Mutating a minibinder against a Rickettsia membrane protein

The surface covered by this binder lay along helices of a membrane protein from an unclassified Rickettsia. It mixed nonpolar leucine, valine, methionine and phenylalanine side chains with charged groups and the amides of asparagine and glutamine. All the structures and binding effects described here were predicted by computation, and none was measured.

Target sequence: MKHYIWLTIISCLVINYCSTIYASDTNVDNRFDAKIAIVDVQSVLEHSAAIQSIRKTVEQIGKQIRQDLSKKDIELKKIDNLLMEKRNSVSESAFEQEVNAFNKKVNIAQKEIQDRKARLEQSHAEGIGKVQETIIKIINDLAEKHNLDLVIPNTQILFAKNTLNITQEVIAELNNQLKHVIIKYE

Starting binder, 70 residues: MSRKEKRAERILKLGREALERAEKHGELSEILVRHFLDFAEKVLSKPDEVDDRTFNYFEFRFKVYLKQLR

Here is the predicted structure of the unmutated complex.
Amino acid sequence: MKHYIWLTIISCLVINYCSTIYASDTNVDNRFDAKIAIVDVQSVLEHSAAIQSIRKTVEQIGKQIRQDLSKKDIELKKIDNLLMEKRNSVSESAFEQEVNAFNKKVNIAQKEIQDRKARLEQSHAEGIGKVQETIIKIINDLAEKHNLDLVIPNTQILFAKNTLNITQEVIAELNNQLKHVIIKYE
Amino acid sequence: MSRKEKRAERILKLGREALERAEKHGELSEILVRHFLDFAEKVLSKPDEVDDRTFNYFEFRFKVYLKQLR
Repeated sequence: MKHYIWLTIISCLVINYCSTIYASDTNVDNRFDAKIAIVDVQSVLEHSAAIQSIRKTVEQIGKQIRQDLSKKDIELKKIDNLLMEKRNSVSESAFEQEVNAFNKKVNIAQKEIQDRKARLEQSHAEGIGKVQETIIKIINDLAEKHNLDLVIPNTQILFAKNTLNITQEVIAELNNQLKHVIIKYE
Repeated sequence: MSRKEKRAERILKLGREALERAEKHGELSEILVRHFLDFAEKVLSKPDEVDDRTFNYFEFRFKVYLKQLR
């Protein structure tokens, strides 16, 4: 009776300890049985209608900024030419005030152009980020659908069987869900 | 070299320095400083025909550019 009780206590402790060890060993074994896919992210972006839409919109806005620069150039040159004509017609003090006001106007206009370019660059980056977020969501959905444990970009791989490659499925789903991205610019 | 020729040369040197700073500052600043420098170069190409008020005008304009651009 006492001998069996002691053996029973040792068996319970061994079972609990072995359960912890087996869970750790089972986790090691599961690592090597993982179901894996690969994605060519560069190819996904290159074939994205949303990315092409963003590039077209950024190009159009960039052209508008260049046109506005040209208009400011013409307008400010006219003011400068009038200032050059007035240099002998007004007091030196009044002329200095007009020169300083003109240069301030040039600096304000220059800052406005720089700010518009910076906002366009920020909006471009935000639009690209939206597409990347959608790609990640699509990859997560495909991982659930196909019981994938890991998805690796092809740039991290020397070789994988083509049967592991889900790039075309990601492209198709991306273009089905997201055809264009609105660029917030102003 | 005459006094007016030396003064014209000094003013145009200020103008070229102002253009260098404007090129680093931005496109619109560069365009407008270059436009003004081209005008100054044309007028100061005949420095003996230039009065003191016109020399003062160009010198002042370039000095204001140099102050505002750095």

In the starting model, the binder's second helix laid Leu28, Leu32, His35, Phe36 and Phe39 along the target from Leu69 to Met84, while the backbone at its beginning hydrogen-bonded to target Gln110. The third helix covered target Phe95, Val99 and their neighbours, and the first helix contributed His25. Each trial was made from the best design so far and compared with it.

1. F36M/F39L left predicted affinity about the same and was not kept. Both phenylalanines, on the binder's second helix, had rested against target Met84. Leu39 preserved that contact, whereas Met36 only grazed target Asp80. Neither aromatic ring seemed essential, and an aliphatic side chain at 39 was apparently an adequate partner for the methionine.

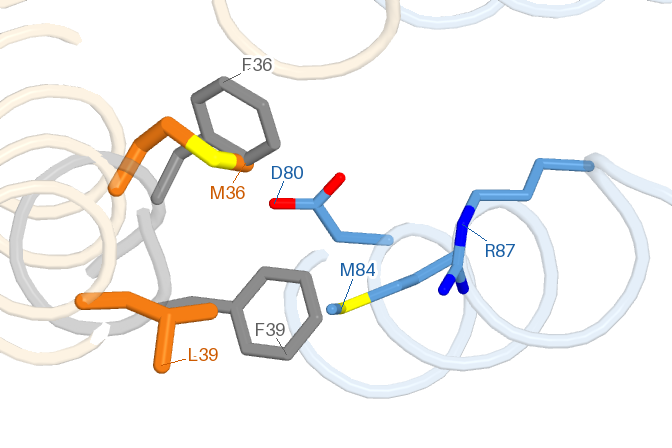
F36M/F39L beside target Asp80, Met84 and Arg87, with old side chains gray, new ones orange and target residues blue. The close-ups each come from a single predicted structure, whose polar contacts are dashed; the text follows the consensus of the predictions, so the two can differ.

2. E27T/L28Q gave a large predicted loss. Early in the second helix, Glu27 had formed a salt bridge with target Lys117, and Leu28 had nestled among target Leu69, Asp73, Leu76, Ala109 and Gln110. The variant could not be placed reliably on the target. Removing the charge and putting an amide into a largely nonpolar site were both plausible causes, but the trial did not separate them.

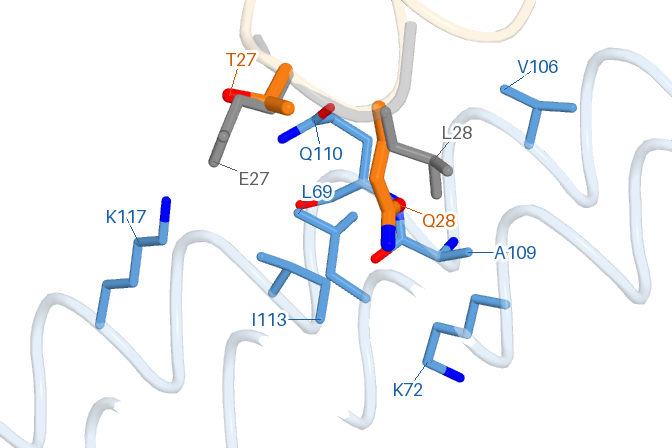
E27T/L28Q laid onto the earlier design's pose, near target Leu69, Ala109, Gln110 and Lys117.

3. F60V ranked worse. Phe60, on the third helix, had lain against target Glu96 and Val99, and with valine the binding arrangement became uncertain. A short, branched side chain probably could not cover the surface that the ring had reached, and valine is also less comfortable in a helix.

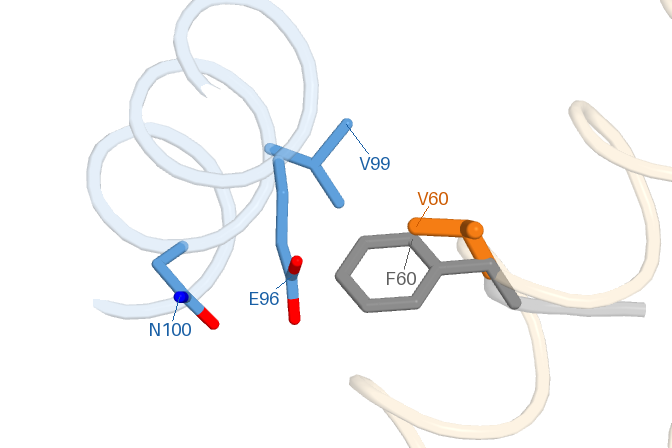
F60V with target Glu96, Val99 and Asn100.

4. I31Y produced a predicted gain and became the best design so far. Ile31, on the second helix, had only brushed target Asp73 and Lys77, while tyrosine settled against Asp73. The longer, flatter side chain likely turned a marginal contact into a useful one. Even a charged target residue can offer surface for a ring to lie on.

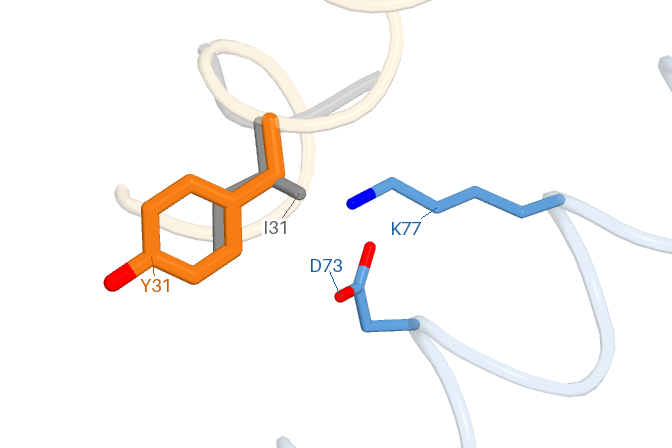
I31Y next to target Asp73 and Lys77.

5. H35S/L69S made a far poorer predicted binder. His35, on the second helix, had leaned on target Lys77 and hydrogen-bonded to target Asn81, whereas the binder's own Leu69, in a loop, scarcely reached target Asn107. No dependable model of the complex emerged. Serine was probably too short to replace the histidine, although losing the leucine may also have mattered.

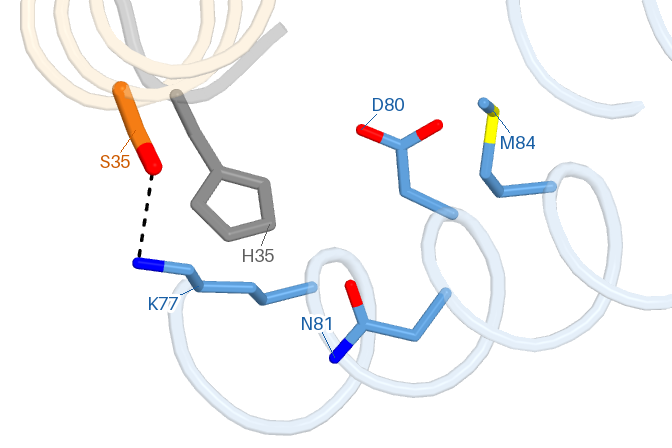
H35S among target Lys77, Asp80, Asn81 and Met84.

6. With H25K, predicted affinity was much lower. His25, on the first helix, had made a backbone hydrogen bond to target Gln114, and the lysine variant had no clear placement. A backbone bond need not depend on the side chain, so that contact did not explain the loss. A flexible, positive side chain may have suited the spot less than a ring.

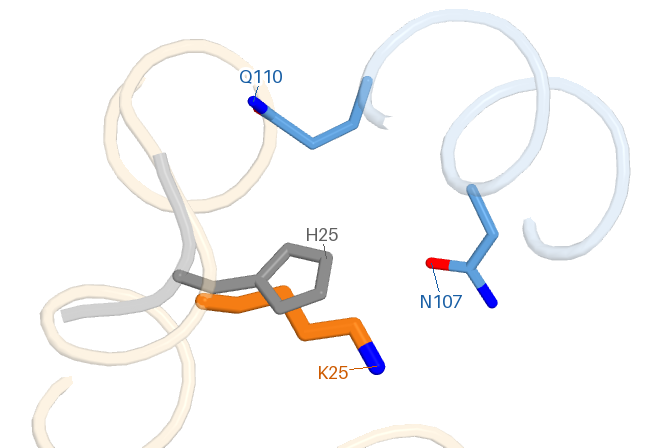
H25K near target Asn107 and Gln110.

7. E27T/F39P/R61V ranked far worse. The mutations removed the salt bridges from Glu27 to target Lys117 and from third-helix Arg61 to target Asp80. They also put proline, which tends to break helices, where Phe39 had met target Met84. Any of these could have done the damage, and there was no trustworthy bound structure to help decide.

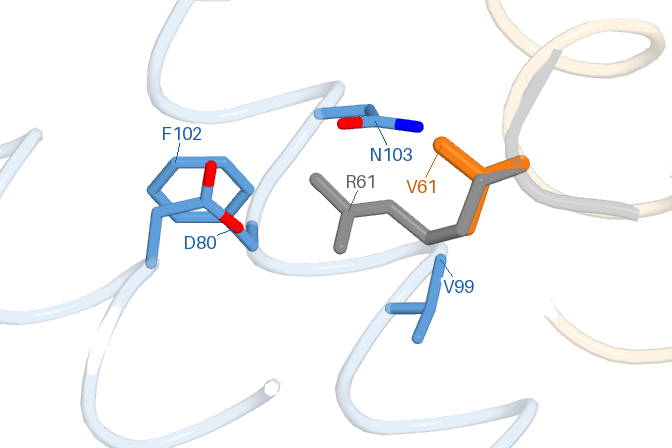
R61V superimposed on the earlier design's pose, with target Asp80, Val99, Phe102 and Asn103.

8. L28Q/H35Y brought a large predicted loss. Leu28 had filled the site lined by target Leu69, Lys72, Leu76 and Ala109, and His35 had bonded to target Asn81. The new contacts could not be established. Glutamine at 28 had also featured in trial 2, which cast suspicion on it, but the bulkier tyrosine at 35 could have disrupted the fit as well.

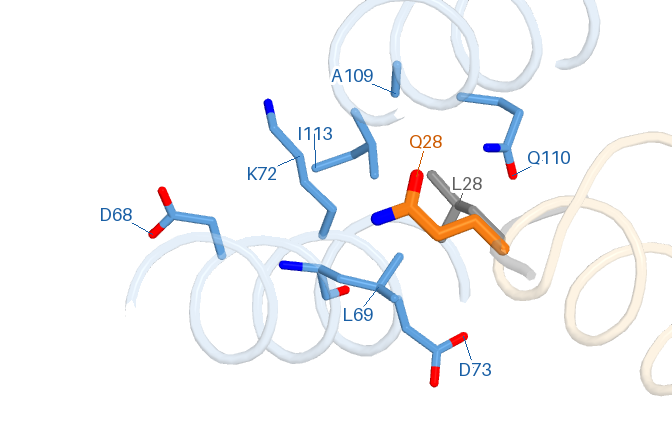
L28Q overlaid on the earlier design's pose, amid target Leu69, Lys72, Asp73, Ala109 and Gln110.

9. H25Y/Y31W/Q68Y was a better predicted binder, and all three mutations were carried forward. Tyr25 kept the backbone bond to target Gln114, lay against target Asn107 and Gln110, and hydrogen-bonded to Asn107. Trp31 reached target Leu69 as well as Asp73. Late in the third helix, Gln68 had touched target Asn103, while Tyr68 spread over Asn103, Lys104 and Asn107. Broader coverage by the rings plausibly helped, though no single mutation could be credited.

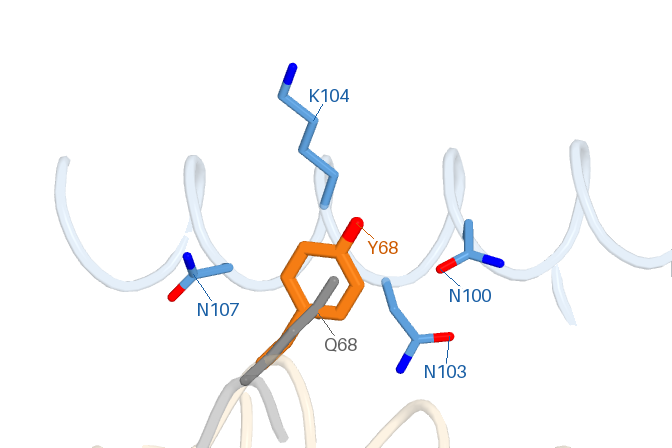
Q68Y alongside target Asn100, Asn103, Lys104 and Asn107.

10. Predicted affinity was far lower after W31F/Y57F. Trp31 had covered target Leu69 and Asp73, and Tyr57, on the third helix, had sat against target Met84, Arg87 and Phe95. The variant found no convincing position. Both replacements stayed aromatic but gave up some size and a polar group. Neither original residue had shown a hydrogen bond to the target at this stage, so the contacts left the size of the loss unexplained.

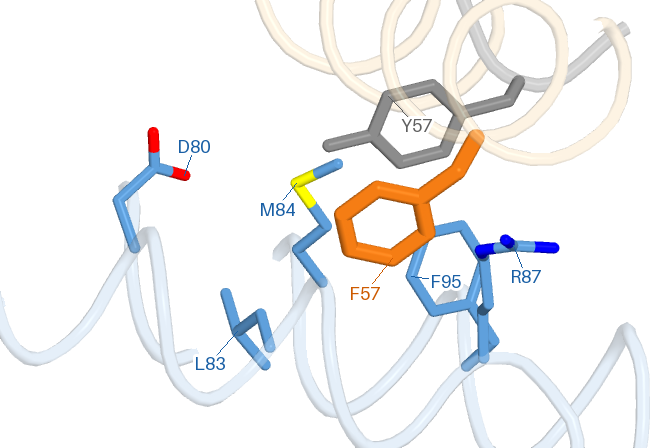
Y57F with target Asp80, Leu83, Met84, Arg87 and Phe95.

11. L28I/Y65H/K67D ranked much worse. Leu28 had occupied its site by target Leu76 and Ala109, while on the third helix Tyr65 had touched target Asn103 and Lys67 had hydrogen-bonded to target Asn100. With the new complex unresolved, the possible causes included altered branching at 28, a smaller ring at 65 and a short, oppositely charged side chain at 67.

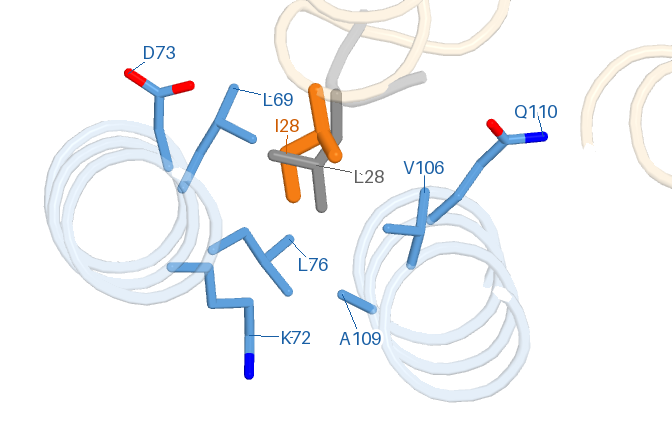
L28I surrounded by target Leu69, Lys72, Leu76, Val106 and Ala109.

12. K67L alone caused a large predicted loss. Leucine's side chain could not replace the hydrogen bond from Lys67 to target Asn100, and the variant's placement was unreliable. This suggested that a long, polar side chain mattered here, whether for that bond or for its charge. It also made K67D a credible contributor in trial 11.

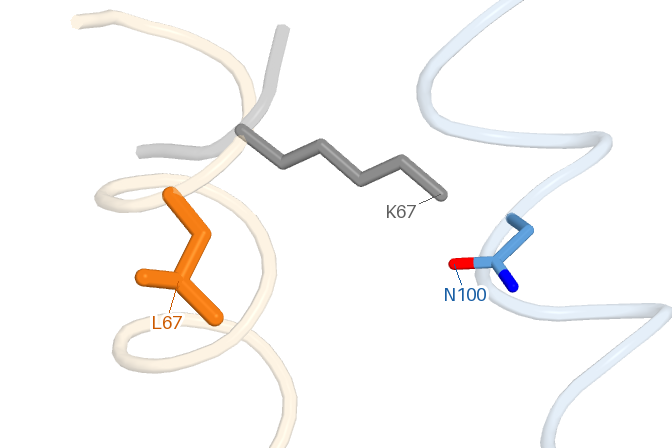
K67L beside target Asn100.

13. W31Y/F36L ranked better and became the best design so far. Tyr31 held the same contacts as tryptophan, with target Leu69 and Asp73, and Leu36 skimmed target Asp80 just as phenylalanine had. Elsewhere, binder His35 gained contact with target Asp80 and binder Thr54 with target Met84. Binder Arg53 stopped resting on target Asn88 and came near the like-charged target Arg87. A subtle resettling may have helped, but contacts at the mutated positions did not explain the gain.

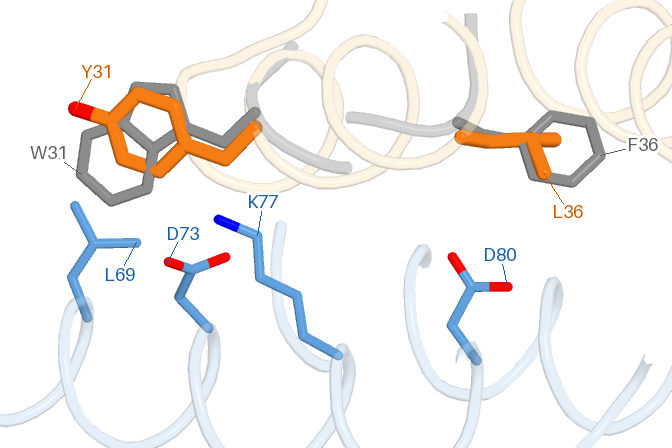
W31Y/F36L with target Leu69, Asp73, Lys77 and Asp80.

14. Y31N/H35N/V64H was a poorer predicted binder. Asn31 hydrogen-bonded to target Asp73 but no longer reached target Leu69, and Asn35 kept target Lys77 while losing Asp80 and Asn81. On the third helix, Val64 had fitted against target Val99, Asn100 and Asn103, and histidine there added hydrogen bonds to both asparagines. Binder Tyr25 also lost its packing, and binder Ser29 its backbone bond to target Gln110. The new polar bonds apparently did not repay these losses, perhaps because such groups bond just as readily to water.

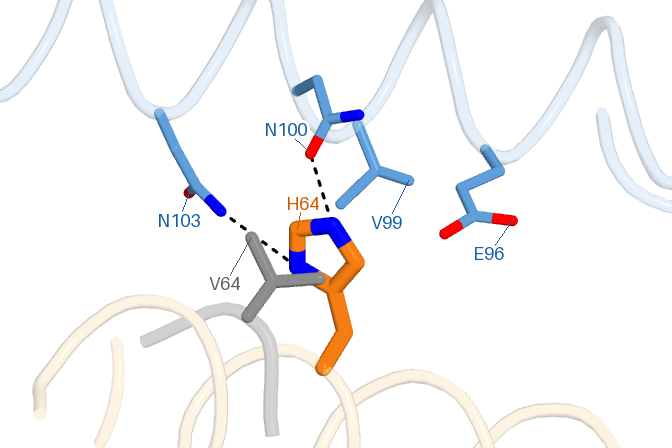
V64H facing target Glu96, Val99, Asn100 and Asn103.

15. S29T/F58I lowered predicted affinity. On the second helix, Thr29 kept serine's backbone bond to target Gln110 and added a further hydrogen bond to it. Position 58, on the third helix, had no lasting target contact before or after. Binder Tyr25 lost its packing against target Asn107, as did binder Thr54 against target Met84. The branched replacements may have disturbed the binder's own helices, an effect the direct contacts could not show.

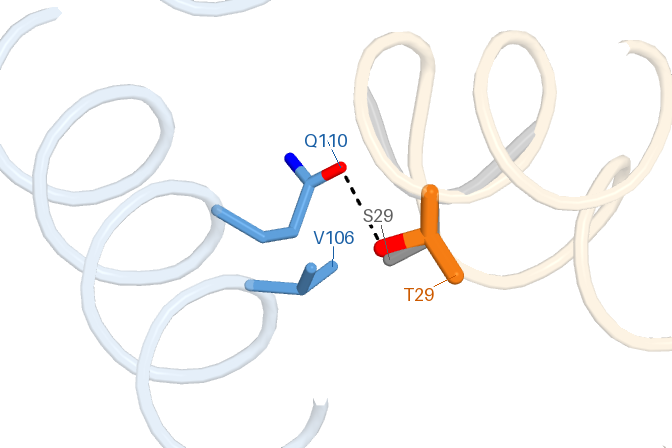
S29T near target Val106 and Gln110.

16. Y31E/T54I ranked about level and was not adopted. Glu31 gave up the ring's contacts and sat close to the like-charged target Asp73, but formed a salt bridge with target Lys77. Ile54, on the third helix, met target Met84 as threonine had, and binder Phe58 joined it there. Favourable and unfavourable changes may have cancelled, so a ring at 31 was not indispensable in this combination.

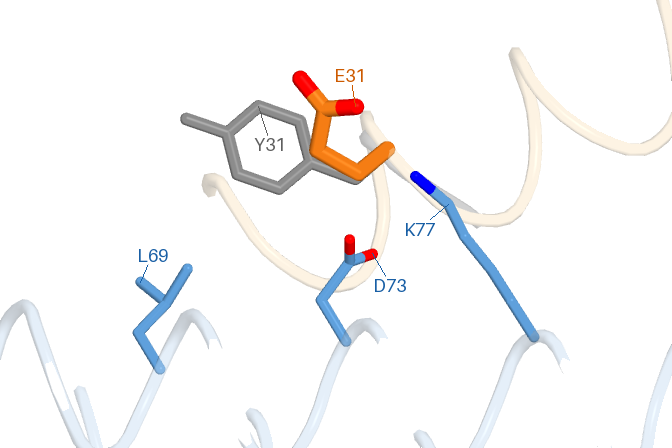
Y31E with target Leu69, Asp73 and Lys77.

17. T54S/F60Y/Y68M gave no clear predicted gain or loss and was set aside. Ser54 traded contact with target Met84 for a hydrogen bond to target Arg87. Tyr60 stayed on target Glu96 and Val99 and bonded to Asn100. Met68 retained target Asn103 and Asn107 but lost Lys104 and the bond to the Asn100 backbone. These third-helix exchanges seemed to balance, and the tolerance of tyrosine, unlike valine, fitted a preference for a ring at 60.

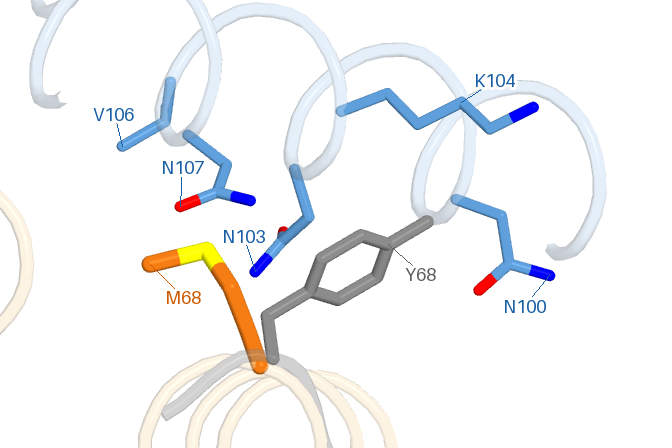
Y68M beside target Asn100, Asn103, Lys104 and Asn107.

The best design overall came from trial 13 and carried H25Y/I31Y/F36L/Q68Y relative to the start. It ranked far better than the starting binder, and its interface was predicted with confidence.

Final sequence: MSRKEKRAERILKLGREALERAEKYGELSEYLVRHLLDFAEKVLSKPDEVDDRTFNYFEFRFKVYLKYLR

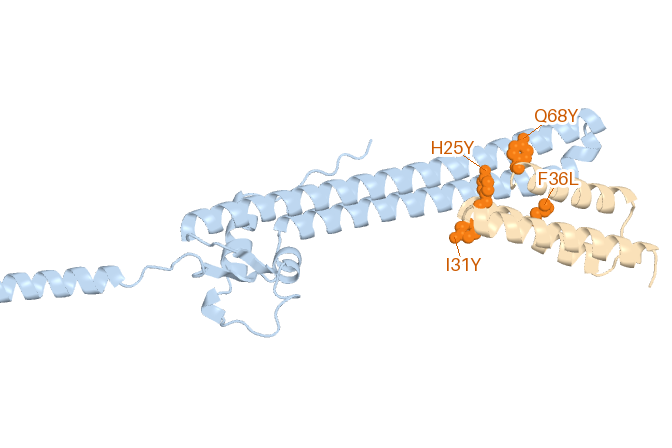
The final complex, with the target pale blue, the binder pale orange and side chains that differ from the start as orange spheres.

The predictions favored a nonpolar centre, with binder Leu28 and Leu32 against target Leu76 and its neighbours, Tyr57 against target Met84 and Phe95, and an aromatic residue at 60 over target Val99. Around it, they favored tyrosines at binder positions 25, 31 and 68, lying across mostly polar target side chains, although only Tyr31 was tested alone. The best design also kept polar links from binder Lys67 to target Asn100, His35 to target Asn81, Glu27 to target Lys117 and Arg61 to target Asp80. Of these, the evidence for Lys67 was the most direct.

Binder positions 31, 36, 39, 54 and 68 accepted alternatives in some combinations, and 36 did not need a ring. The predictions disfavored lysine at 25, valine at 60 and leucine at 67, along with every combination that replaced Glu27, Leu28, His35, Tyr57 or Arg61, including the one with a helical proline. Extra hydrogen bonds did not raise predicted affinity when existing packing was lost along the way.